The target was a DUF4087 domain-containing protein: MERGKFEKRCGWLVNPTHSNIWLHDRDAEWIIAIQGGHQVSNDWEWPSFKSGQWIQTNPGGYGCACLRLRVIKETHKVLEIKTAKGISLKQCRKDPALN

The starting minibinder was: VSKDTVIITLTITDDGVTRKYPVEVKRVDESGREARFQIFKPEMEALLRADGILVRPLNHIIRHNFLRAMAQ

Predicted complex (target, then binder):
Amino acid sequence: MERGKFEKRCGWLVNPTHSNIWLHDRDAEWIIAIQGGHQVSNDWEWPSFKSGQWIQTNPGGYGCACLRLRVIKETHKVLEIKTAKGISLKQCRKDPALN
Amino acid sequence: VSKDTVIITLTITDDGVTRKYPVEVKRVDESGREARFQIFKPEMEALLRADGILVRPLNHIIRHNFLRAMAQ
Repeated sequence: MERGKFEKRCGWLVNPTHSNIWLHDRDAEWIIAIQGGHQVSNDWEWPSFKSGQWIQTNPGGYGCACLRLRVIKETHKVLEIKTAKGISLKQCRKDPALN
Repeated sequence: VSKDTVIITLTITDDGVTRKYPVEVKRVDESGREARFQIFKPEMEALLRADGILVRPLNHIIRHNFLRAMAQ
């Protein structure tokens, strides 16, 4: 069973409420954190979203981001995040695989 | 009024502009224990899309928070 190496995945970084975080890319909804459940194994830093790069909802929000991460493909769990970078919302909006 | 329908006022702030969307969420309870929900009618999806707001990440946010509210 191949756990995978660090790979770059870009898509919607979705945070419905505190301690619940997913990355929605073209392949899957990857689980970064579930309150009371799964957590990535390392400390990682929330991306610094520039003005206009984060859509705020009540509660939570989402933005477009690229992460370097390792995953378990069978469960869609994110094991480790090396980097996370916020990018223009246009990048995710124009990608039909994300919509 | 309907016990299977609730209206959520979804407040979305995009680049400093706040819009409110009255999203009707309907429980479609076909088969017992698991509740199923219709969140975005085609009309609402079209309005959101016209404003540049894609429903897929919103669907996740609403399901997560709506299930918590409806499970109480």

All structures and binding effects here were computed rather than measured, so experiments might disagree.

Pro57Val with Arg68Thr was expected to weaken the complex. In the binder's second helix, Pro57 had rested against target Trp12 and Tyr62. Valine kept Tyr62 but traded Trp12 for target Pro16 and Thr57 as the binder shifted, while Thr68 lost arginine's faint contact with target Thr17. Proline's compact ring may have fitted the aromatic pair better. The starting design remained the parent.

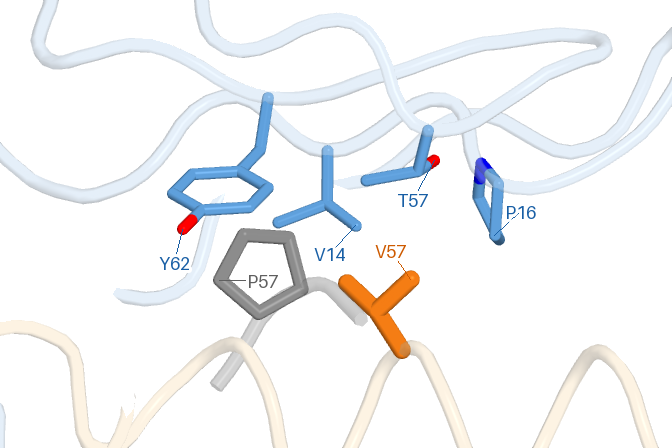
Pro57Val, with the old binder overlaid on the new pose, the old side chain gray, the new one orange, and target Val14, Pro16, Thr57 and Tyr62 blue. Here and below, any dashes link polar atoms that lie close in one sampled model; the text counts only contacts that most of the models share.

When Thr13Leu and Arg56Met were applied, predicted binding weakened sharply, leaving no reliable pose. Binder Thr13, in the first strand, had paired backbone to backbone with target Gln56, and binder Arg56 had hydrogen-bonded to the backbone of target Ala97. Methionine's side chain cannot donate such a bond, though either mutation could have been responsible.

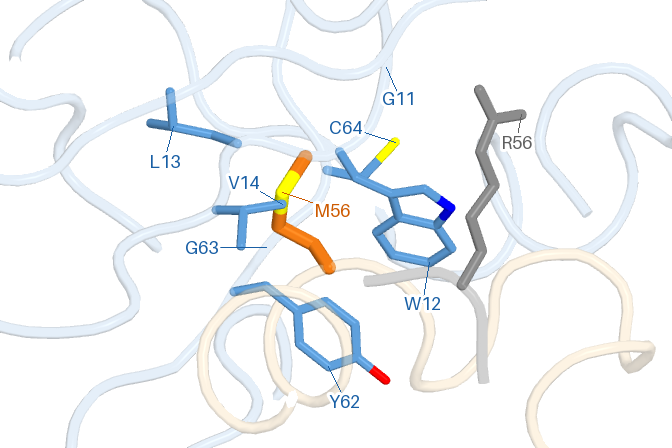
Arg56Met, overlaid on the parent's pose, with target Trp12, Val14 and Tyr62.

Predicted affinity after Arg56Val and His64Asn was greatly reduced, and the binder could not be placed with confidence. Valine could not replace arginine's bond to target Ala97, and asparagine lacked the ring that had lain against target Pro16 and Asn20. The second helix may have lost two supports at once.

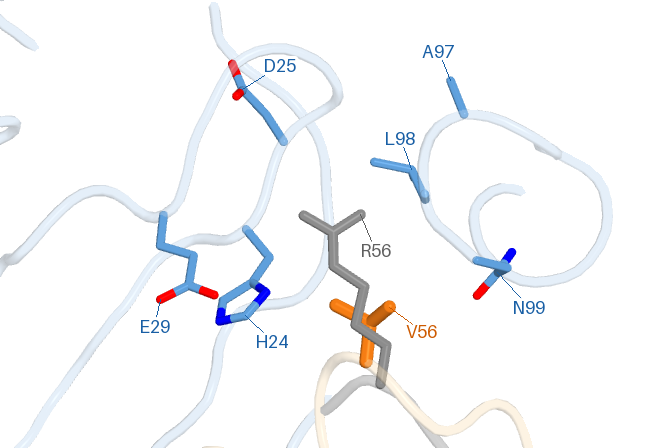
Arg56Val with target His24, Glu29, Ala97 and Leu98.

With Leu58Asp and His64Ser applied, binding was predicted to fall steeply, and no convincing complex emerged. Aspartate put a charge where leucine had covered target Tyr62, while serine offered little surface to target Pro16 and Asn20. Both plausibly removed useful packing.

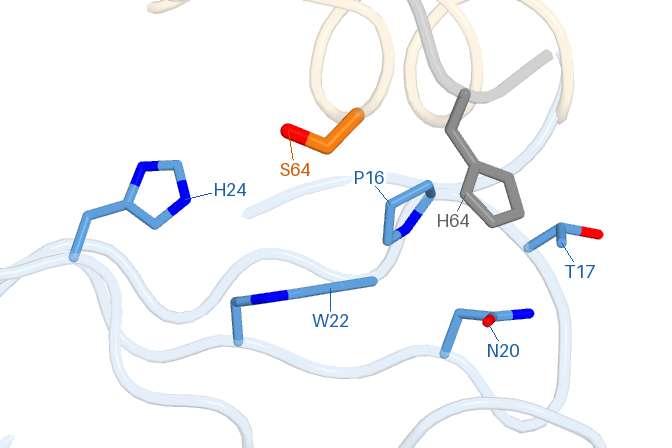
His64Ser, overlaid on the parent's pose, with target Pro16, Asn20 and Trp22.

Modelled binding after Leu54His and Asn65Lys was about the same, so the parent stayed. In the binder loop before the second helix, His54 kept leucine's contacts with target Arg93 and Asn99 but lost Trp12. Binder Lys65 gave up a hydrogen bond to the backbone of target Pro16 and only grazed Thr57, Asn58 and Pro59. New packing between binder Ile61 and target Thr57 may have offset some losses.

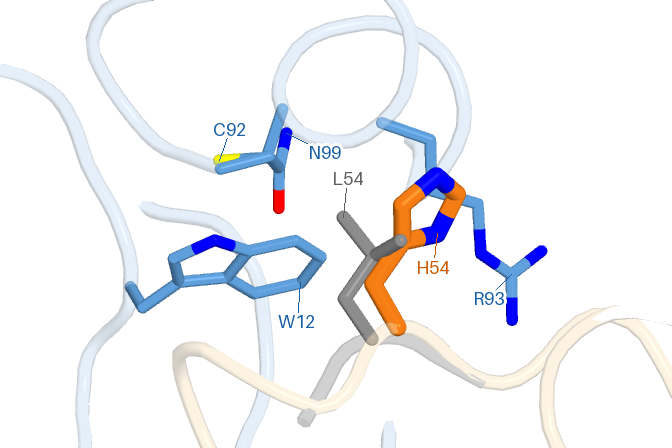
Leu54His with target Trp12, Arg93 and Asn99.

The next variant combined Leu10Asn and Ile53Phe, and the predicted outcome was a large decline, with no dependable pose. The binder strand's Leu10 had leaned on target Thr57, while loop residue Ile53 had only brushed target Tyr62. Lost hydrophobic packing or a crowded loop could explain it.

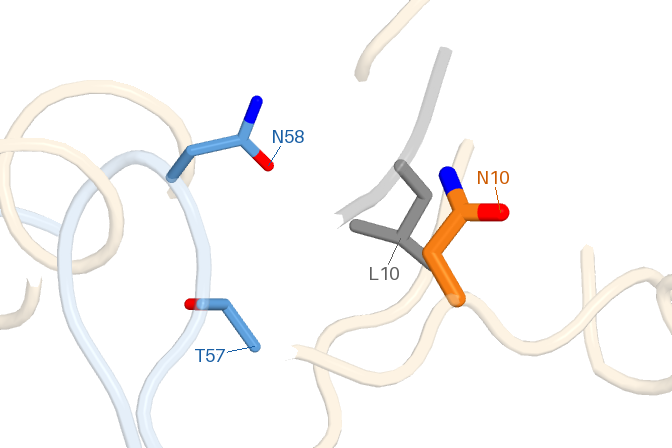
Leu10Asn, overlaid on the parent's pose, with target Thr57 and Asn58.

Leu54Asp with Asn65Leu was expected to strengthen the complex. Like leucine, binder Asp54 touched target Trp12 and Arg93, but it added a salt bridge to that arginine and a hydrogen bond to target Tyr62. A carboxylate seemed well suited to this positive charge and nearby hydroxyl. Binder Leu65 lost the bond to target Pro16 but offered a nonpolar surface to Pro59, and binder Arg68 gained a hydrogen bond to target Thr17. Both mutations passed into the new parent.

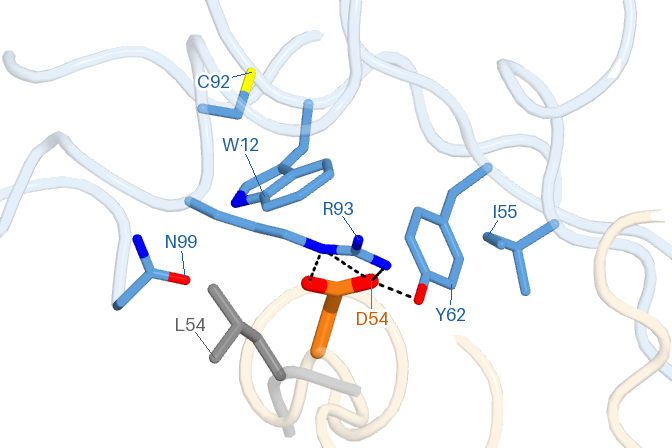
Leu54Asp with target Trp12, Tyr62 and Arg93.

When Thr5Arg and Asp14Glu were applied to the first strand, modelled binding strengthened. Binder Glu14 kept aspartate's contact with target Ile55 and formed a second salt bridge to target Arg93, probably because its extra methylene extended its reach. Binder position 5 had no lasting contact before or after, making Glu14 the likelier, though unproven, contributor. Both were carried forward.

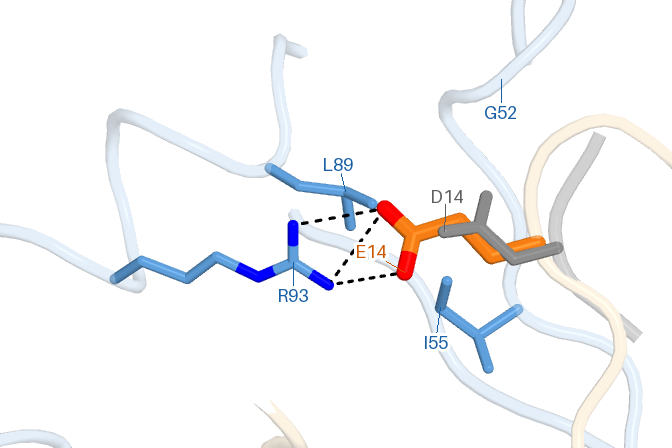
Asp14Glu with target Gly52, Ile55, Leu89 and Arg93.

Computed affinity after Val6Lys and Arg68Gln was reduced. The shorter Gln68 lost arginine's hydrogen bond to target Thr17 and scarcely reached it. Neither residue at binder position 6 engaged the target, although lysine might have unsettled the strand. Neither mutation was kept.

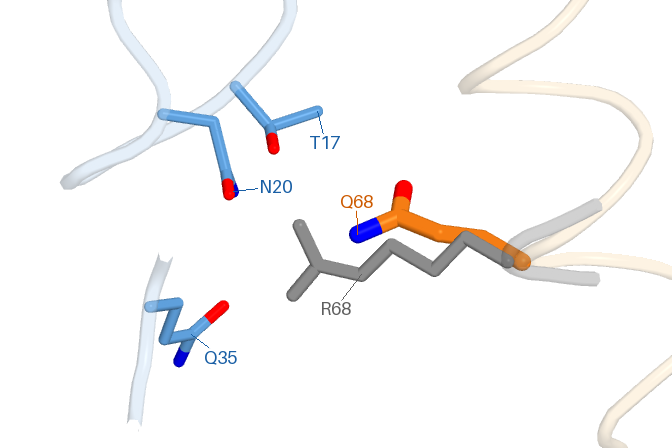
Arg68Gln with target Thr17, Asn20 and Gln35.

With the reversions Asp54Leu and Leu65Asn applied, predicted binding was much reduced. Binder Leu54 still touched target Arg93 but could form neither the salt bridge nor the side-chain bond to target Tyr62. Binder Asn65 recovered its bond to the backbone of target Pro16, apparently too little to compensate.

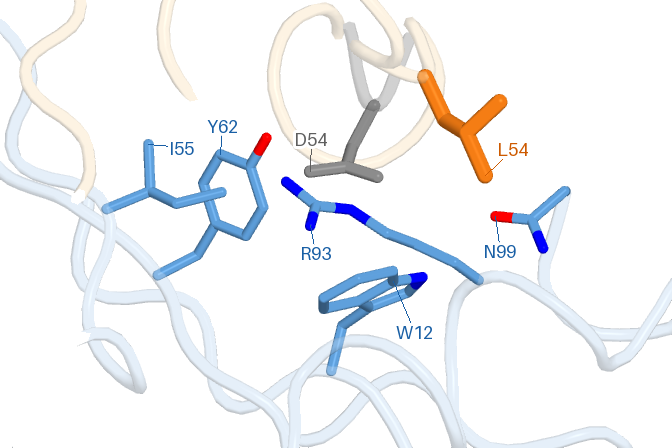
Asp54Leu with target Trp12, Tyr62, Arg93 and Asn99.

Predicted binding after His64Phe and Arg68Gln was essentially unchanged, and the parent was retained. Both binder positions lost hydrogen bonds to target Thr17. Phenylalanine, however, preserved histidine's packing against target Pro16, Thr17 and Asn20 and added Trp22, so aromatic contact may have balanced the polar losses.

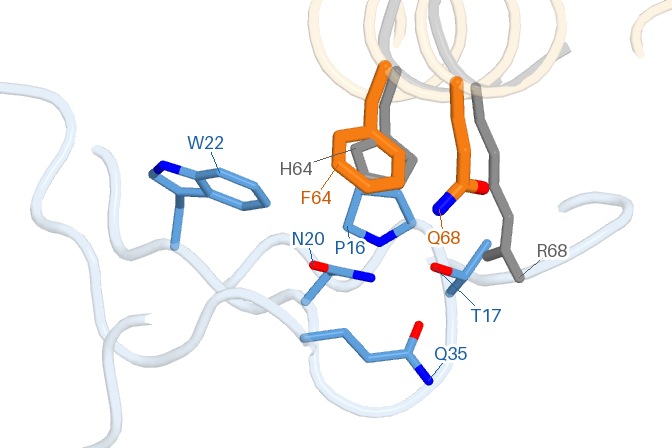
His64Phe and Arg68Gln with target Pro16, Thr17, Asn20 and Trp22.

Another variant carried Glu14Asp and Val55Thr, and the computed outcome was a decline. Binder Asp14 still met target Ile55 but no longer bridged to Arg93, consistent with its shorter reach. Binder position 55 made no steady target contact either way, though an effect on the start of the second helix could not be excluded.

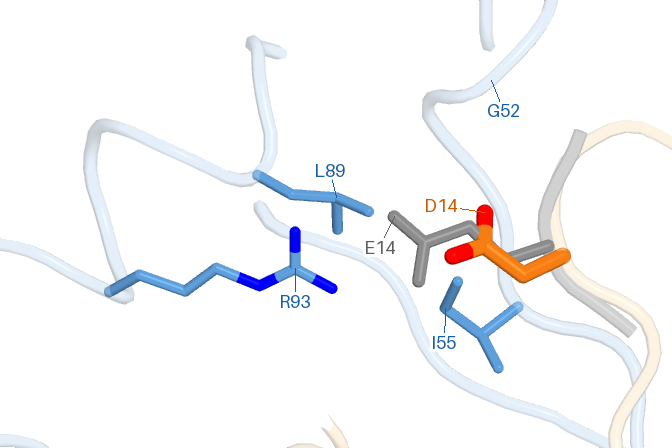
Glu14Asp with target Ile55, Leu89 and Arg93.

Leu58Glu with Ile61Trp was expected to weaken the complex severely, and no trustworthy pose was found. Binder Leu58 had covered target Tyr62, while binder Ile61 had nestled against target Val14, Pro16 and Gly61. A charge and a bulky indole probably suited this close, largely nonpolar fit poorly.

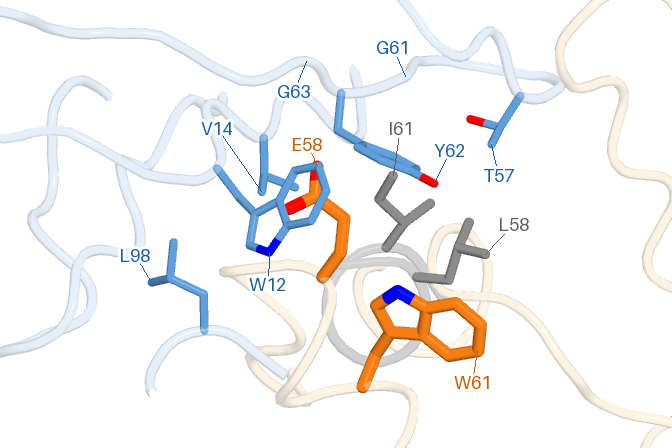
Ile61Trp and Leu58Glu, overlaid on the parent's pose, with target Trp12, Val14, Gly61 and Tyr62.

When Glu14Phe and Asp54Phe were applied, modelled binding dropped sharply. Both rings found partners: Phe14 lay against target Gly52, Ile55 and Leu89, and Phe54 against target Trp12, Arg93 and Asn99. Yet both salt bridges to Arg93 vanished, as did binder Leu65's contact with target Pro59. Hydrophobic bulk seemed a poor substitute for complementary charge here.

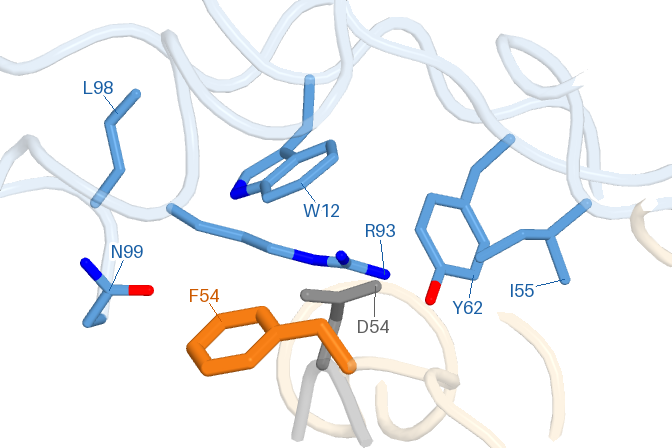
Asp54Phe with target Trp12, Tyr62, Arg93 and Asn99.

Expected affinity after Glu43Arg and Asp54Leu was lower. Position 43, in the binder's first helix, had no persistent target contact with either charge. Binder Leu54 again lost the salt bridge to target Arg93 and the hydrogen bond to Tyr62, this time with binder Leu65 retained, which strengthened the case for Asp54 itself.

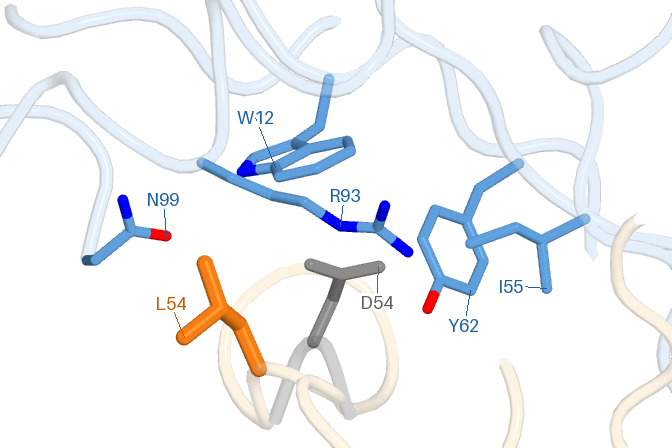
Asp54Leu with target Trp12, Ile55, Tyr62 and Arg93.

With Glu14Asn and Ile61Val applied, predicted binding was roughly maintained, and the parent stayed. Binder Asn14 kept target Ile55 but lost the salt bridge, while the smaller Val61 only skimmed target Val14, Pro16 and Thr57. New backbone hydrogen bonds, from binder Gly52 to target Arg93 and binder Asp54 to target Tyr62, may have compensated, but the contacts did not fully explain this tolerance.

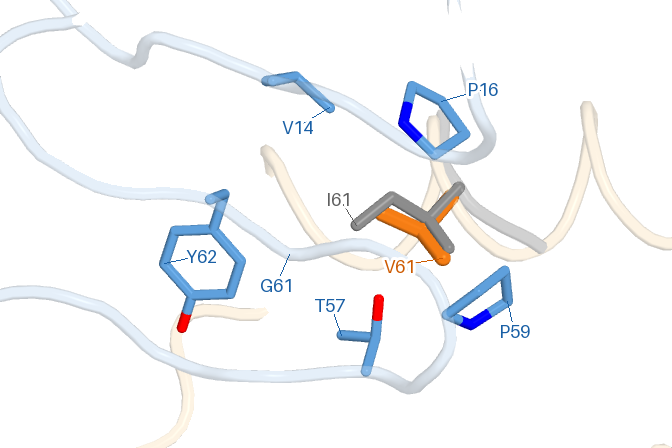
Ile61Val with target Val14, Pro16, Thr57 and Gly61.

The best design carried Thr5Arg, Asp14Glu, Leu54Asp and Asn65Leu, and was predicted to bind far better than the start: VSKDRVIITLTITEDGVTRKYPVEVKRVDESGREARFQIFKPEMEALLRADGIDVRPLNHIIRHLFLRAMAQ

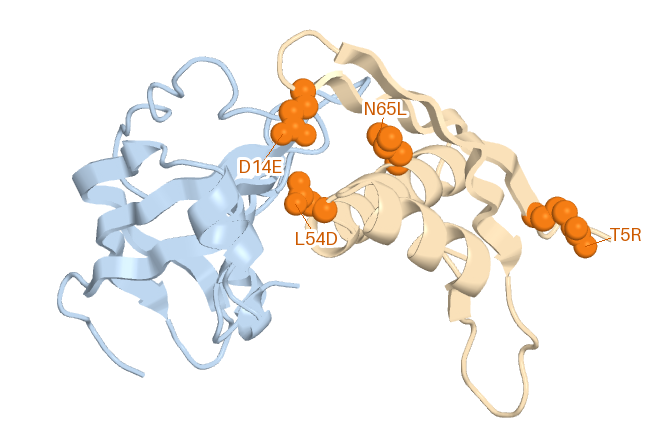
The final complex, with the target pale blue, the binder pale orange, and the side chains changed by Thr5Arg, Asp14Glu, Leu54Asp and Asn65Leu as orange spheres.

The predictions favored acidic side chains around target Arg93, most clearly binder Asp54, which also bonded to target Tyr62. Glu14 supplied a second bridge, although asparagine was tolerated there in one pairing. Beside it, binder Thr13 held target Gln56 through the backbone.

Along the binder's second helix, they favored modest nonpolar side chains: Pro57 and Leu58 against target Tyr62, isoleucine or valine at 61 near target Val14 and Pro16, and Leu65 against target Pro59. They also favored a ring at binder position 64, either histidine with Arg68 reaching target Thr17, or phenylalanine with Gln68. Binder His60 bonded to target His24 and binder Arg63 to target Glu29, but neither was varied.

The changes to avoid in the binder appeared to be hydrophobic residues at 54, acids at 58, tryptophan at 61, small polar residues at 64, and replacing Arg56, which finally rested on target Leu98. Because mutations always came in pairs, each of these preferences remained an inference.